# Substitutions in a nanobody against a Streptomyces SH3 domain-containing protein

The target is an SH3 domain-containing protein from Streptomyces.

Target sequence: MPRNRTRLAAAGLALVGAATMTGVAAGTAHAGASGFYVSLQPNSNVRTGPFVVARLLTNTGPTVDRFYMDGVCYLEGDRVTAGGYTTDIWYRGTVFDSASPATYRTAWVWGGNVNIGKDPSDSVDQC

Starting nanobody: DVQLQASGGGSVQAGGSLRLSCVASQNVSSFIMTGWYRQVPGSQRERVALIPGSTTFYAGSVEGRFTISRDNAKNSIYLQMNNLKPEDSAVYYCRAGSGPSYWGQGTQVTVSS

This is the structural model for those sequences.
């Protein structure tokens, strides 16, 4: 049954509608509708995947409020404990260096280093 | 939640200028990132200009020609677009967030050669 023809009535779907027209399951349209914006903690690894052995793309360095994520979704990855906090939630998005043109697309950051409140965030879709 | 209303689009000749405005339904100073994106039909939405934190980011194709600004007193985000080129023709969207993020409706910019 092609559920993409039911065209669920949701506020703001016009922006998401283009993404949902690709045949993604129409029951819960989560195709990055709003996304999320966050700052990242200093001294945080930015990786190619949601696990500690994933290749390092960059580190956010010592400066507070320098790196940000234009985020898409989260997954459960490696469970990490650091600074008295434990989570297996990792966030994916494009990471920006606000002090240079550097960007890191399809990047993953461990949830403990993402300034979004609780993990998983209620306002972020799972990938 | 948060509503963003974009305006100021229109048709101009190449070399012309437009100023886009985006009014938020709440304090824009509460957002850690605000900015403008654009999209041509059949393409992915691309970043144009952002204010992450206290600084600015511009796409290379618009640097030196576009200026983003924020007026906290008017809850508004602006994009001054100078020396417009046909390649700048797109639907322009404002976006803002702190955690959850929100999109305005688009405003069409059309630049004739």
């Amino acid at each position: 049954m092609p559920r993409n023809r039911t065209r669920l009535a949701a506020a703001g779907l016009a922006l998401v509608g283009a993404a949902t027209m690709t045949g993604v399951a129409a029951g819960t349209a989560h195709a990055g509708a709003s996304g999320f914006y966050v700052s990242l903690q200093p001294n945080s690894n930015v990786r190619t995947g949601p696990f500690v052995v994933a290749r390092l793309l960059t580190n956010t360095g010592p400066t507070v409020d320098r790196f940000y994520m234009d985020g898409v979704c989260y997954l459960e990855g490696d469970r990490v404990t650091a600074g008295g906090y434990t989570t297996d939630i990792w966030y994916r998005g494009t990471v920006f260096d606000s002090a240079s043109p550097a960007t890191y697309r399809t990047a993953w950051v461990w949830g403990g280093n993402v300034n979004i409140g609780k993990d998983p965030s209620d306002s972020v879709d799972q990938c | 939640d948060v509503q963003l209303q974009a305006s100021g689009g229109g048709s101009v000749q190449a070399g012309g200028s437009l100023r886009l405005s985006c009014v938020a339904s709440q304090n824009v100073s509460s957002f850690i990132m605000t900015g403008w994106y654009r999209q041509v039909p059949g393409s992915q939405r691309e970043r144009v200009a952002l204010i992450p934190g206290s600084t600015t980011f511009y796409a290379g194709s618009v640097e030196g020609r576009f200026t983003i600004s924020r007026d906290n007193a008017k809850n508004s985000i602006y994009l001054q677009m100078n020396n417009l080129k046909p390649e700048d023709s797109a639907v322009y969207y404002c976006r803002a967030g702190s955690g959850p993020s929100y999109w305005g409706q688009g405003t069409q910019v059309t630049v004739s050669s």

All structures and binding outcomes here are computed predictions, not measurements.

## G99Y

The starting nanobody is the first template, with each chain numbered sequentially. Its G99, in CDR3, forms a backbone-to-backbone hydrogen bond with target Y37. Tyrosine here is predicted to be harmful. The variant cannot be placed reliably, perhaps because a large ring does not fit where the backbones meet.

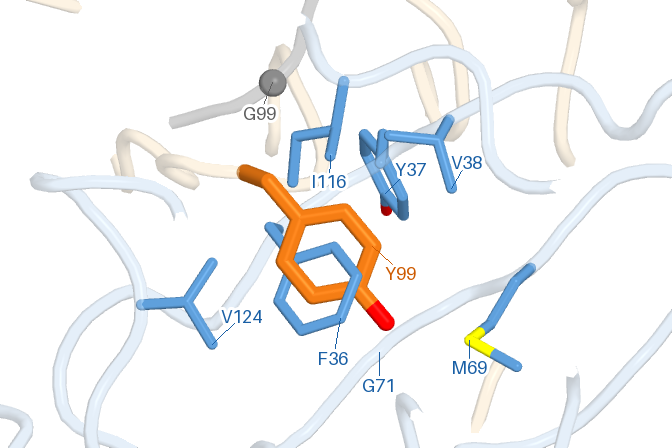
G99Y near target Y37 and V38, with the old side chain gray, the new one orange and target residues blue. Each close-up shows one of several predicted models, with close polar atoms joined by dashes; the text follows the consensus of the predictions, so the two can differ.

## S98M/S101V

In CDR3, S98 grazes target Y37, while S101 rests against that ring and hydrogen-bonds to the backbone of target S34 and G35. The pair comes out behind in the prediction, with no dependable pose. Valine lacks serine's hydrogen-bonding hydroxyl, although either substitution could be responsible.

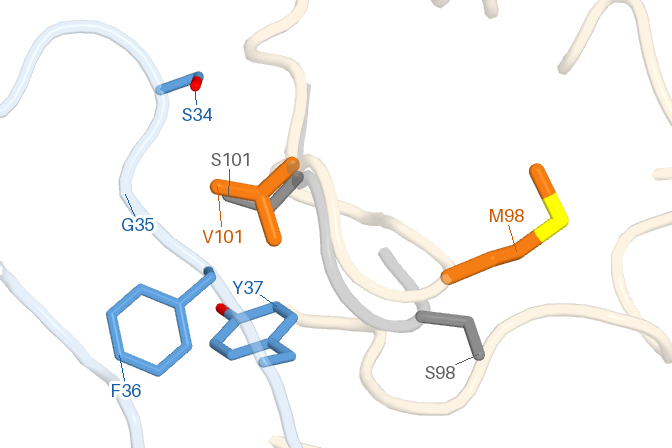
S98M/S101V beside target S34, G35 and Y37.

## R95F/G99T

CDR3's R95 forms a salt bridge with target D70 and both packs against and hydrogen-bonds to target Y37, the backbone partner of binder G99. Replacing both is predicted to be harmful. The new contacts are uncertain, and lost charge or a crowded backbone could each be the cause.

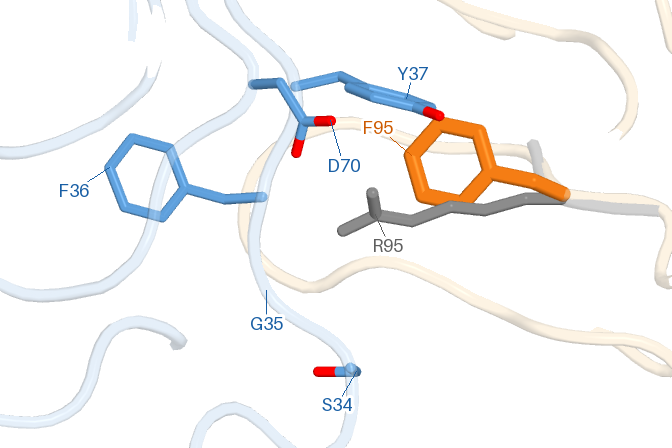
R95F near target Y37 and D70.

## F57K/R95G

F57, in CDR2, only brushes target T103, whereas binder R95 engages target Y37 and D70. The prediction puts this variant behind, without a clear pose. Glycine cannot keep the salt bridge, though the lysine may also contribute.

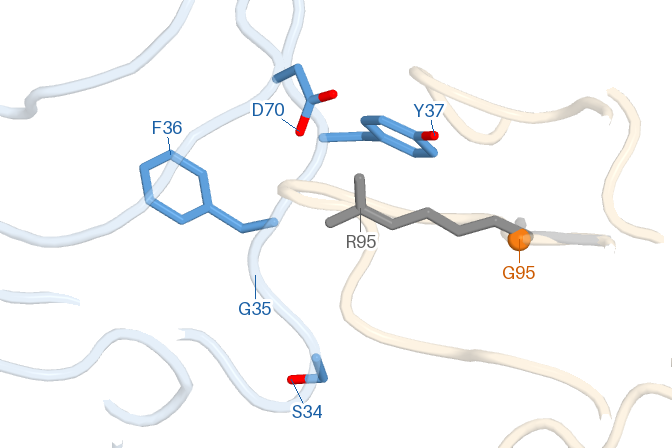
R95G near target Y37 and D70.

## I32L/F57Y

I32, in CDR1, lies against target Y37, V38 and S39, and binder F57 skims target T103. Together these conservative substitutions are predicted to be harmful. No trustworthy pose emerges to show whether altered branching or the added hydroxyl matters more.

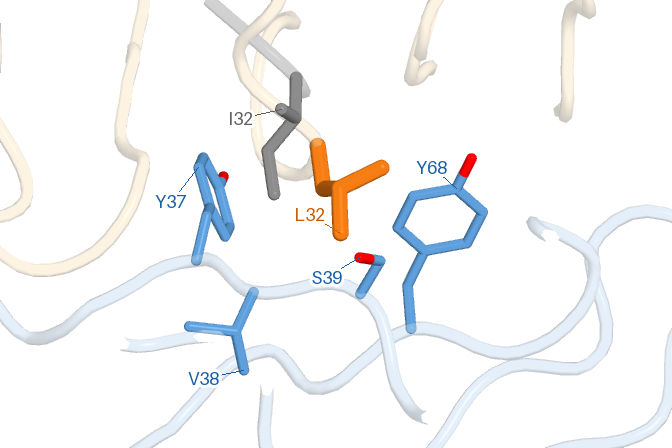
I32L beside target Y37, V38, S39 and Y68.

## S98N/P100I

In CDR3, S98 lightly touches target Y37 and P100 rests on target S123. This variant comes out ahead in the prediction and becomes the template.

I100 keeps target S123 and reaches target V24, while N98 only grazes target R3 and Y37. The binder shifts, bringing its F57 against target T103 and its P52 away from target S98. Added hydrophobic contact or release from proline's rigidity may help, but neither substitution is tested alone.

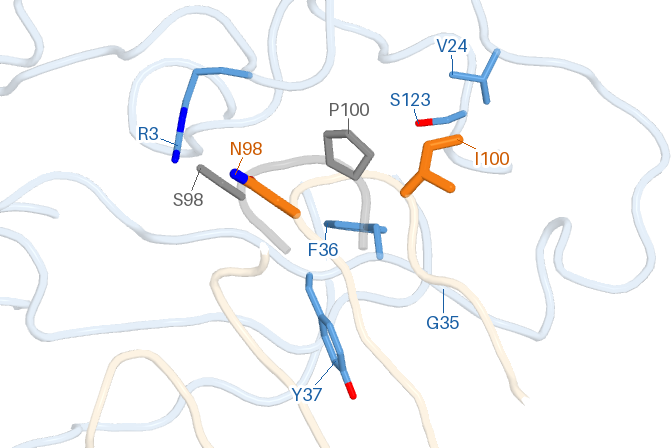
S98N/P100I with target R3, V24, Y37 and S123.

## I32D

Binder I32 now sits against target V38, S39 and Y68. Aspartate is predicted to be very harmful, and no reliable pose results. Putting a charge against this largely nonpolar patch probably costs hydration with little in return.

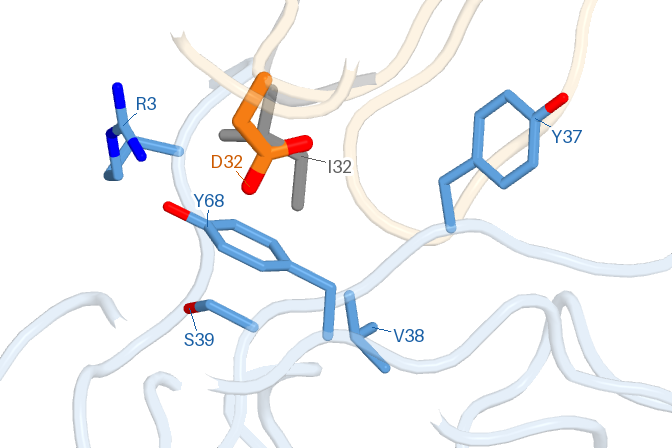
I32D near target V38, S39 and Y68.

## R95M

Binder R95 lies along target Y37, pairs with target D70 and hydrogen-bonds to the backbone of target S34. With methionine, the variant falls far behind in the prediction. Its placement is uncertain, but the result suggests that a long nonpolar chain cannot stand in for arginine's charged, hydrogen-bonding tip.

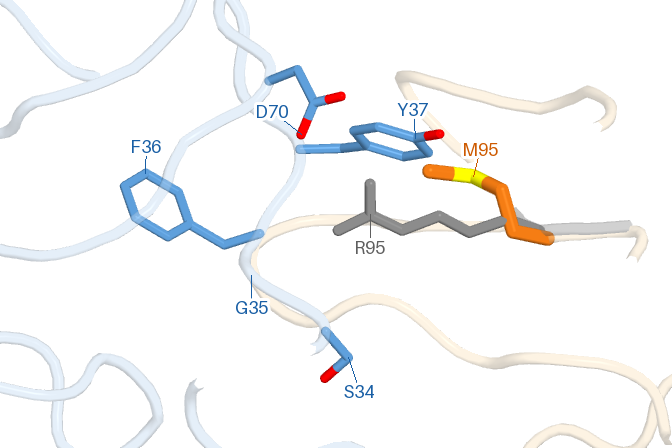
R95M near target S34, Y37 and D70.

## I32A

This substitution trims the binder side chain that meets target V38, S39 and Y68. It is predicted to be very harmful. The contacts are unresolved, but a methyl group is probably too small to cover the patch.

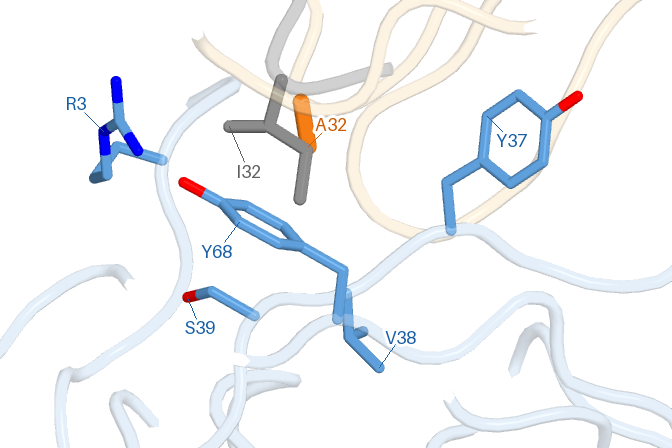
I32A beside target V38, S39 and Y68.

## I32L

Leucine, now on its own, replaces the isoleucine facing target V38, S39 and Y68. The variant comes out far behind in the prediction, lacking a credible pose. Since size and hydrophobicity are preserved, the site seems to depend on isoleucine's shape, which branches next to the backbone.

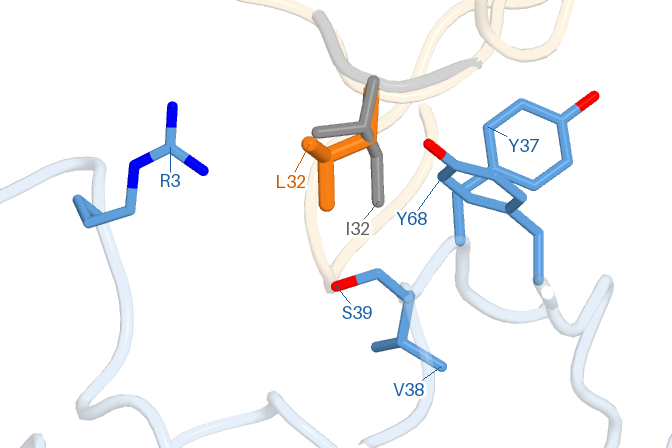
I32L facing target V38, S39 and Y68.

## L50F

L50, in CDR2, nestles against target Y37 and F96. Phenylalanine is predicted to be very harmful, and the binder has no well-defined placement. Aromatic neighbours do not guarantee room for another ring, and crowding is a likely cause.

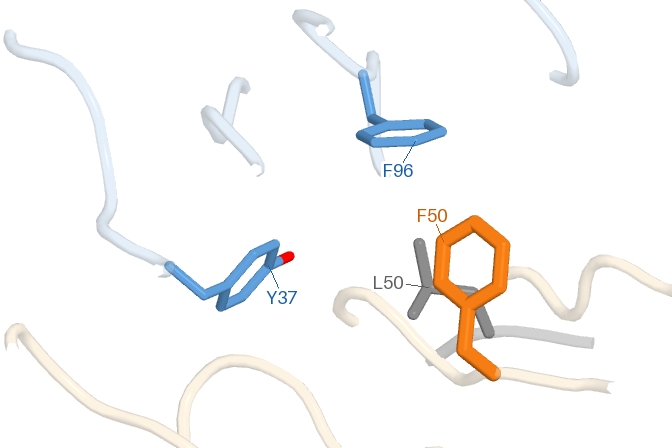
L50F with target Y37 and F96.

## P52A

P52, also in CDR2, leans on target Y68. Alanine comes out far ahead in the prediction and is carried into the template.

A52 still contacts target Y68, while the pose shifts and binder F57 leaves target T103. These contacts do not explain so large a gain. Possibly a smaller, less constrained residue lets CDR2 settle more comfortably.

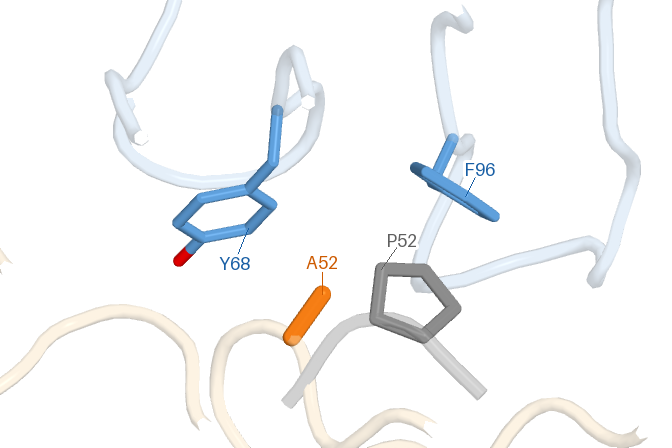
P52A beside target Y68 and F96.

## A52P/F57Y

In this template, binder A52 touches target Y68, and binder F57 lies on target F96 and P101. The combination is predicted to be very harmful.

P52 meets target Y68 and F96, and Y57 meets target F96 and T103. As the binder moves, its M33 loses target M69 and D70, and its L50 loses target Y37. Restoring proline probably undoes the previous gain, though tyrosine may share the blame.

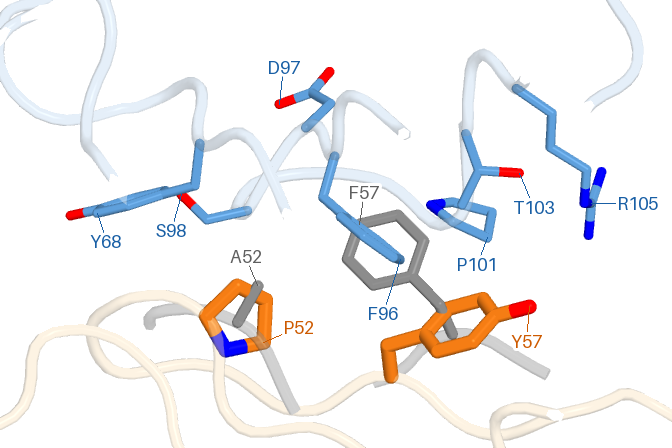
A52P/F57Y near target Y68, F96, P101 and T103.

## G53N/G97E

G53 in CDR2 and G97 in CDR3 make only glancing contact, with target Y68 and Y37 respectively. The prediction leaves this variant far behind, with no settled pose. Either glycine may allow a loop shape or close approach that a side chain prevents.

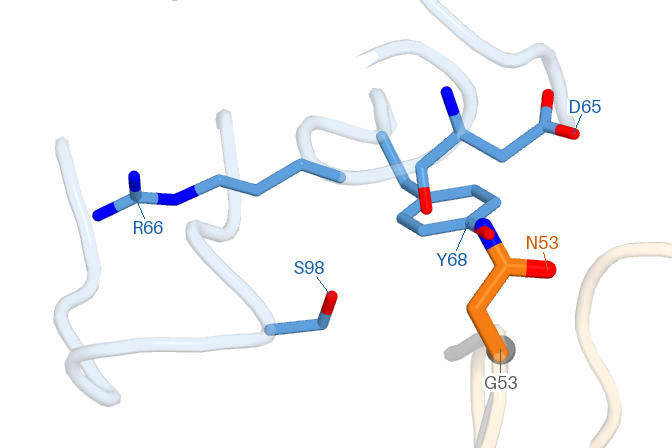
G53N near target D65, R66 and Y68.

## F57Y

This substitution adds a hydroxyl to the binder ring resting on target F96 and P101. It is predicted to be very harmful.

In a shifted pose, Y57 keeps target F96, trades target P101 for T103 and hydrogen-bonds to the backbone of target D97. The new bond apparently does not repay the disturbed packing.

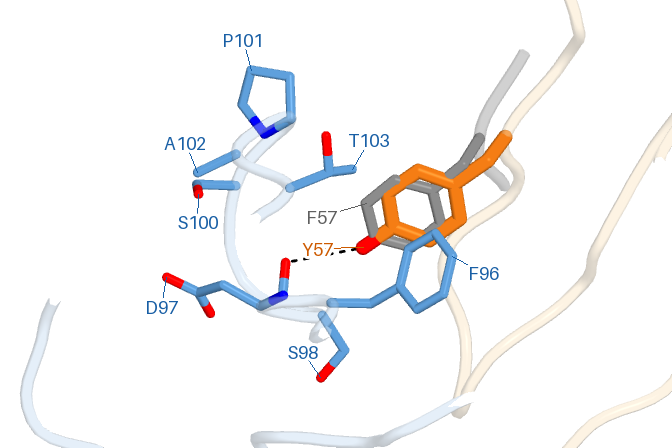
F57Y among target F96, D97, P101 and T103.

## L50I/I100G

Binder L50 contacts target Y37 and F96, and binder I100 contacts target S123. This pair is predicted to be helpful, so the variant becomes the template.

I50 retains only target F96, and G100 just skims target G35, F36, I116 and S123. Elsewhere, binder F57 gains target S98, and binder R95 and S101 gain hydrogen bonds to the backbone of target S34, while binder M33 loses target D70. Glycine may let CDR3 seat better, but its effect cannot be separated from that of L50I.

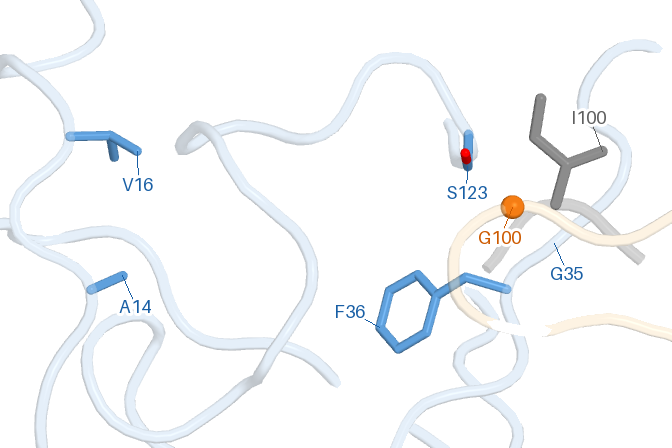
I100G near target G35, F36 and S123.

## F57I/R95K

Binder F57 covers target F96, S98 and P101, while binder R95 engages target S34, Y37 and D70. The variant comes out far behind in the prediction.

I57 reaches only target F96. K95 keeps the salt bridge and packing but loses the bond to target S34. The pose shifts, and binder M33, Y37 and W103 lose contacts, although binder S101 gains target F36. Losing either the ring's breadth or arginine's hydrogen-bonding reach could account for the result.

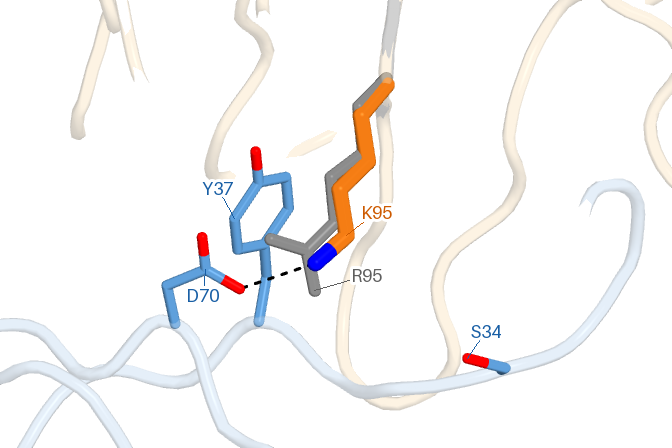
R95K with target S34, Y37 and D70.

## S101N

Binder S101 hydrogen-bonds with target S34 and G35 and rests against target Y37. Asparagine is predicted to be harmful.

N101 bonds to target S34 and the backbone of target F36, but leaves target G35 and Y37. The binder shifts, and its W103 loses the bond to target S34. Serine's short reach probably suits this closely approaching backbone better.

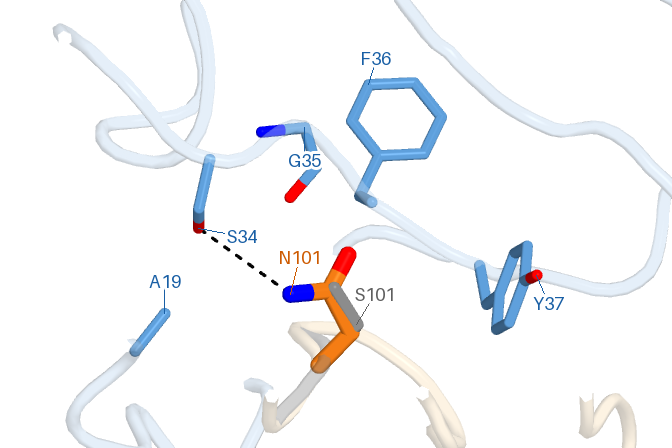
S101N beside target S34, G35, F36 and Y37.

## M33F/A52R

M33, in CDR1, fits among target Y37, Y68, M69 and F96, and binder A52 touches target Y68. Enlarging both is predicted to be very harmful. No reliable pose is found, and either the rigid ring or the long charged chain could overcrowd this aromatic surface.

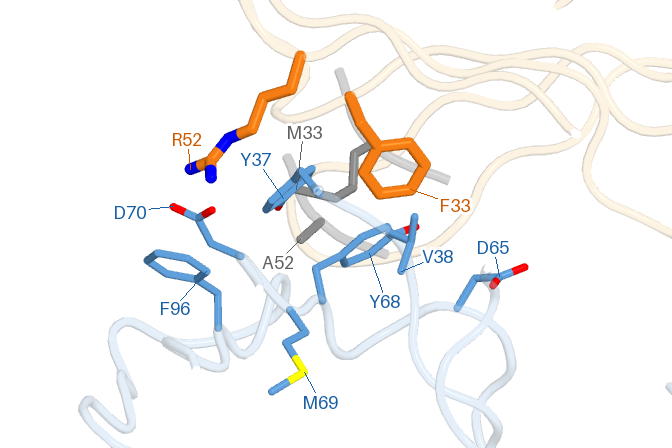
M33F/A52R near target Y37, Y68, M69 and F96.

## The resulting design

The best design is the L50I/I100G variant, which differs from the starting nanobody by L50I/P52A/S98N/P100G. It comes out far ahead of the start in the prediction, with a confidently modelled interface.

Final nanobody: DVQLQASGGGSVQAGGSLRLSCVASQNVSSFIMTGWYRQVPGSQRERVAIIAGSTTFYAGSVEGRFTISRDNAKNSIYLQMNNLKPEDSAVYYCRAGNGGSYWGQGTQVTVSS

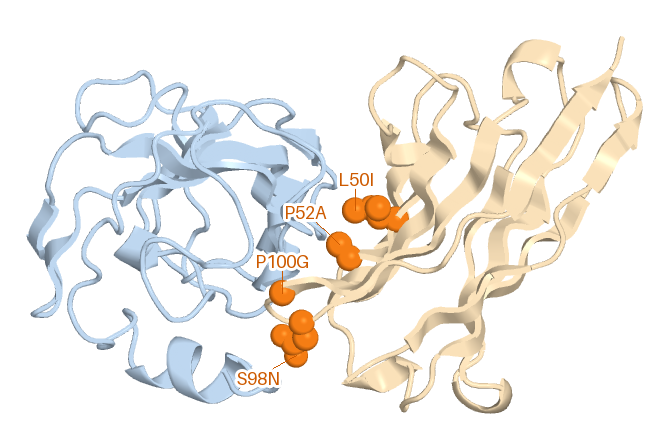
The whole complex, with the target pale blue, the binder pale orange and side chains that differ from the start as orange spheres.

## What the predictions favor

The target's aromatic surface of Y37, Y68 and F96 favors closely fitted hydrophobic partners. On the binder, these are isoleucine at 32, methionine at 33, an aliphatic residue at 50, a small alanine at 52 and phenylalanine at 57.

Polar contacts complete the modelled interface. Target D70 pairs with binder R95 and framework R47, and hydrogen-bonds with framework Y37, though these framework positions are untested. Target residues S34 to Y37 offer backbone hydrogen bonds to binder R95, G99, S101 and W103, with glycine preferred at 99 and serine at 101. Binder N98 and G100 arrive only in paired substitutions, so their individual worth is unknown.

The predictions favor avoiding charge, truncation or altered branching at binder position 32, rings at 50 and 99, proline at 52, an added hydroxyl at 57 and loss of arginine at 95. Even conservative substitutions can be costly at these fitted positions, while the predicted gains come with changes in the loop residues around them.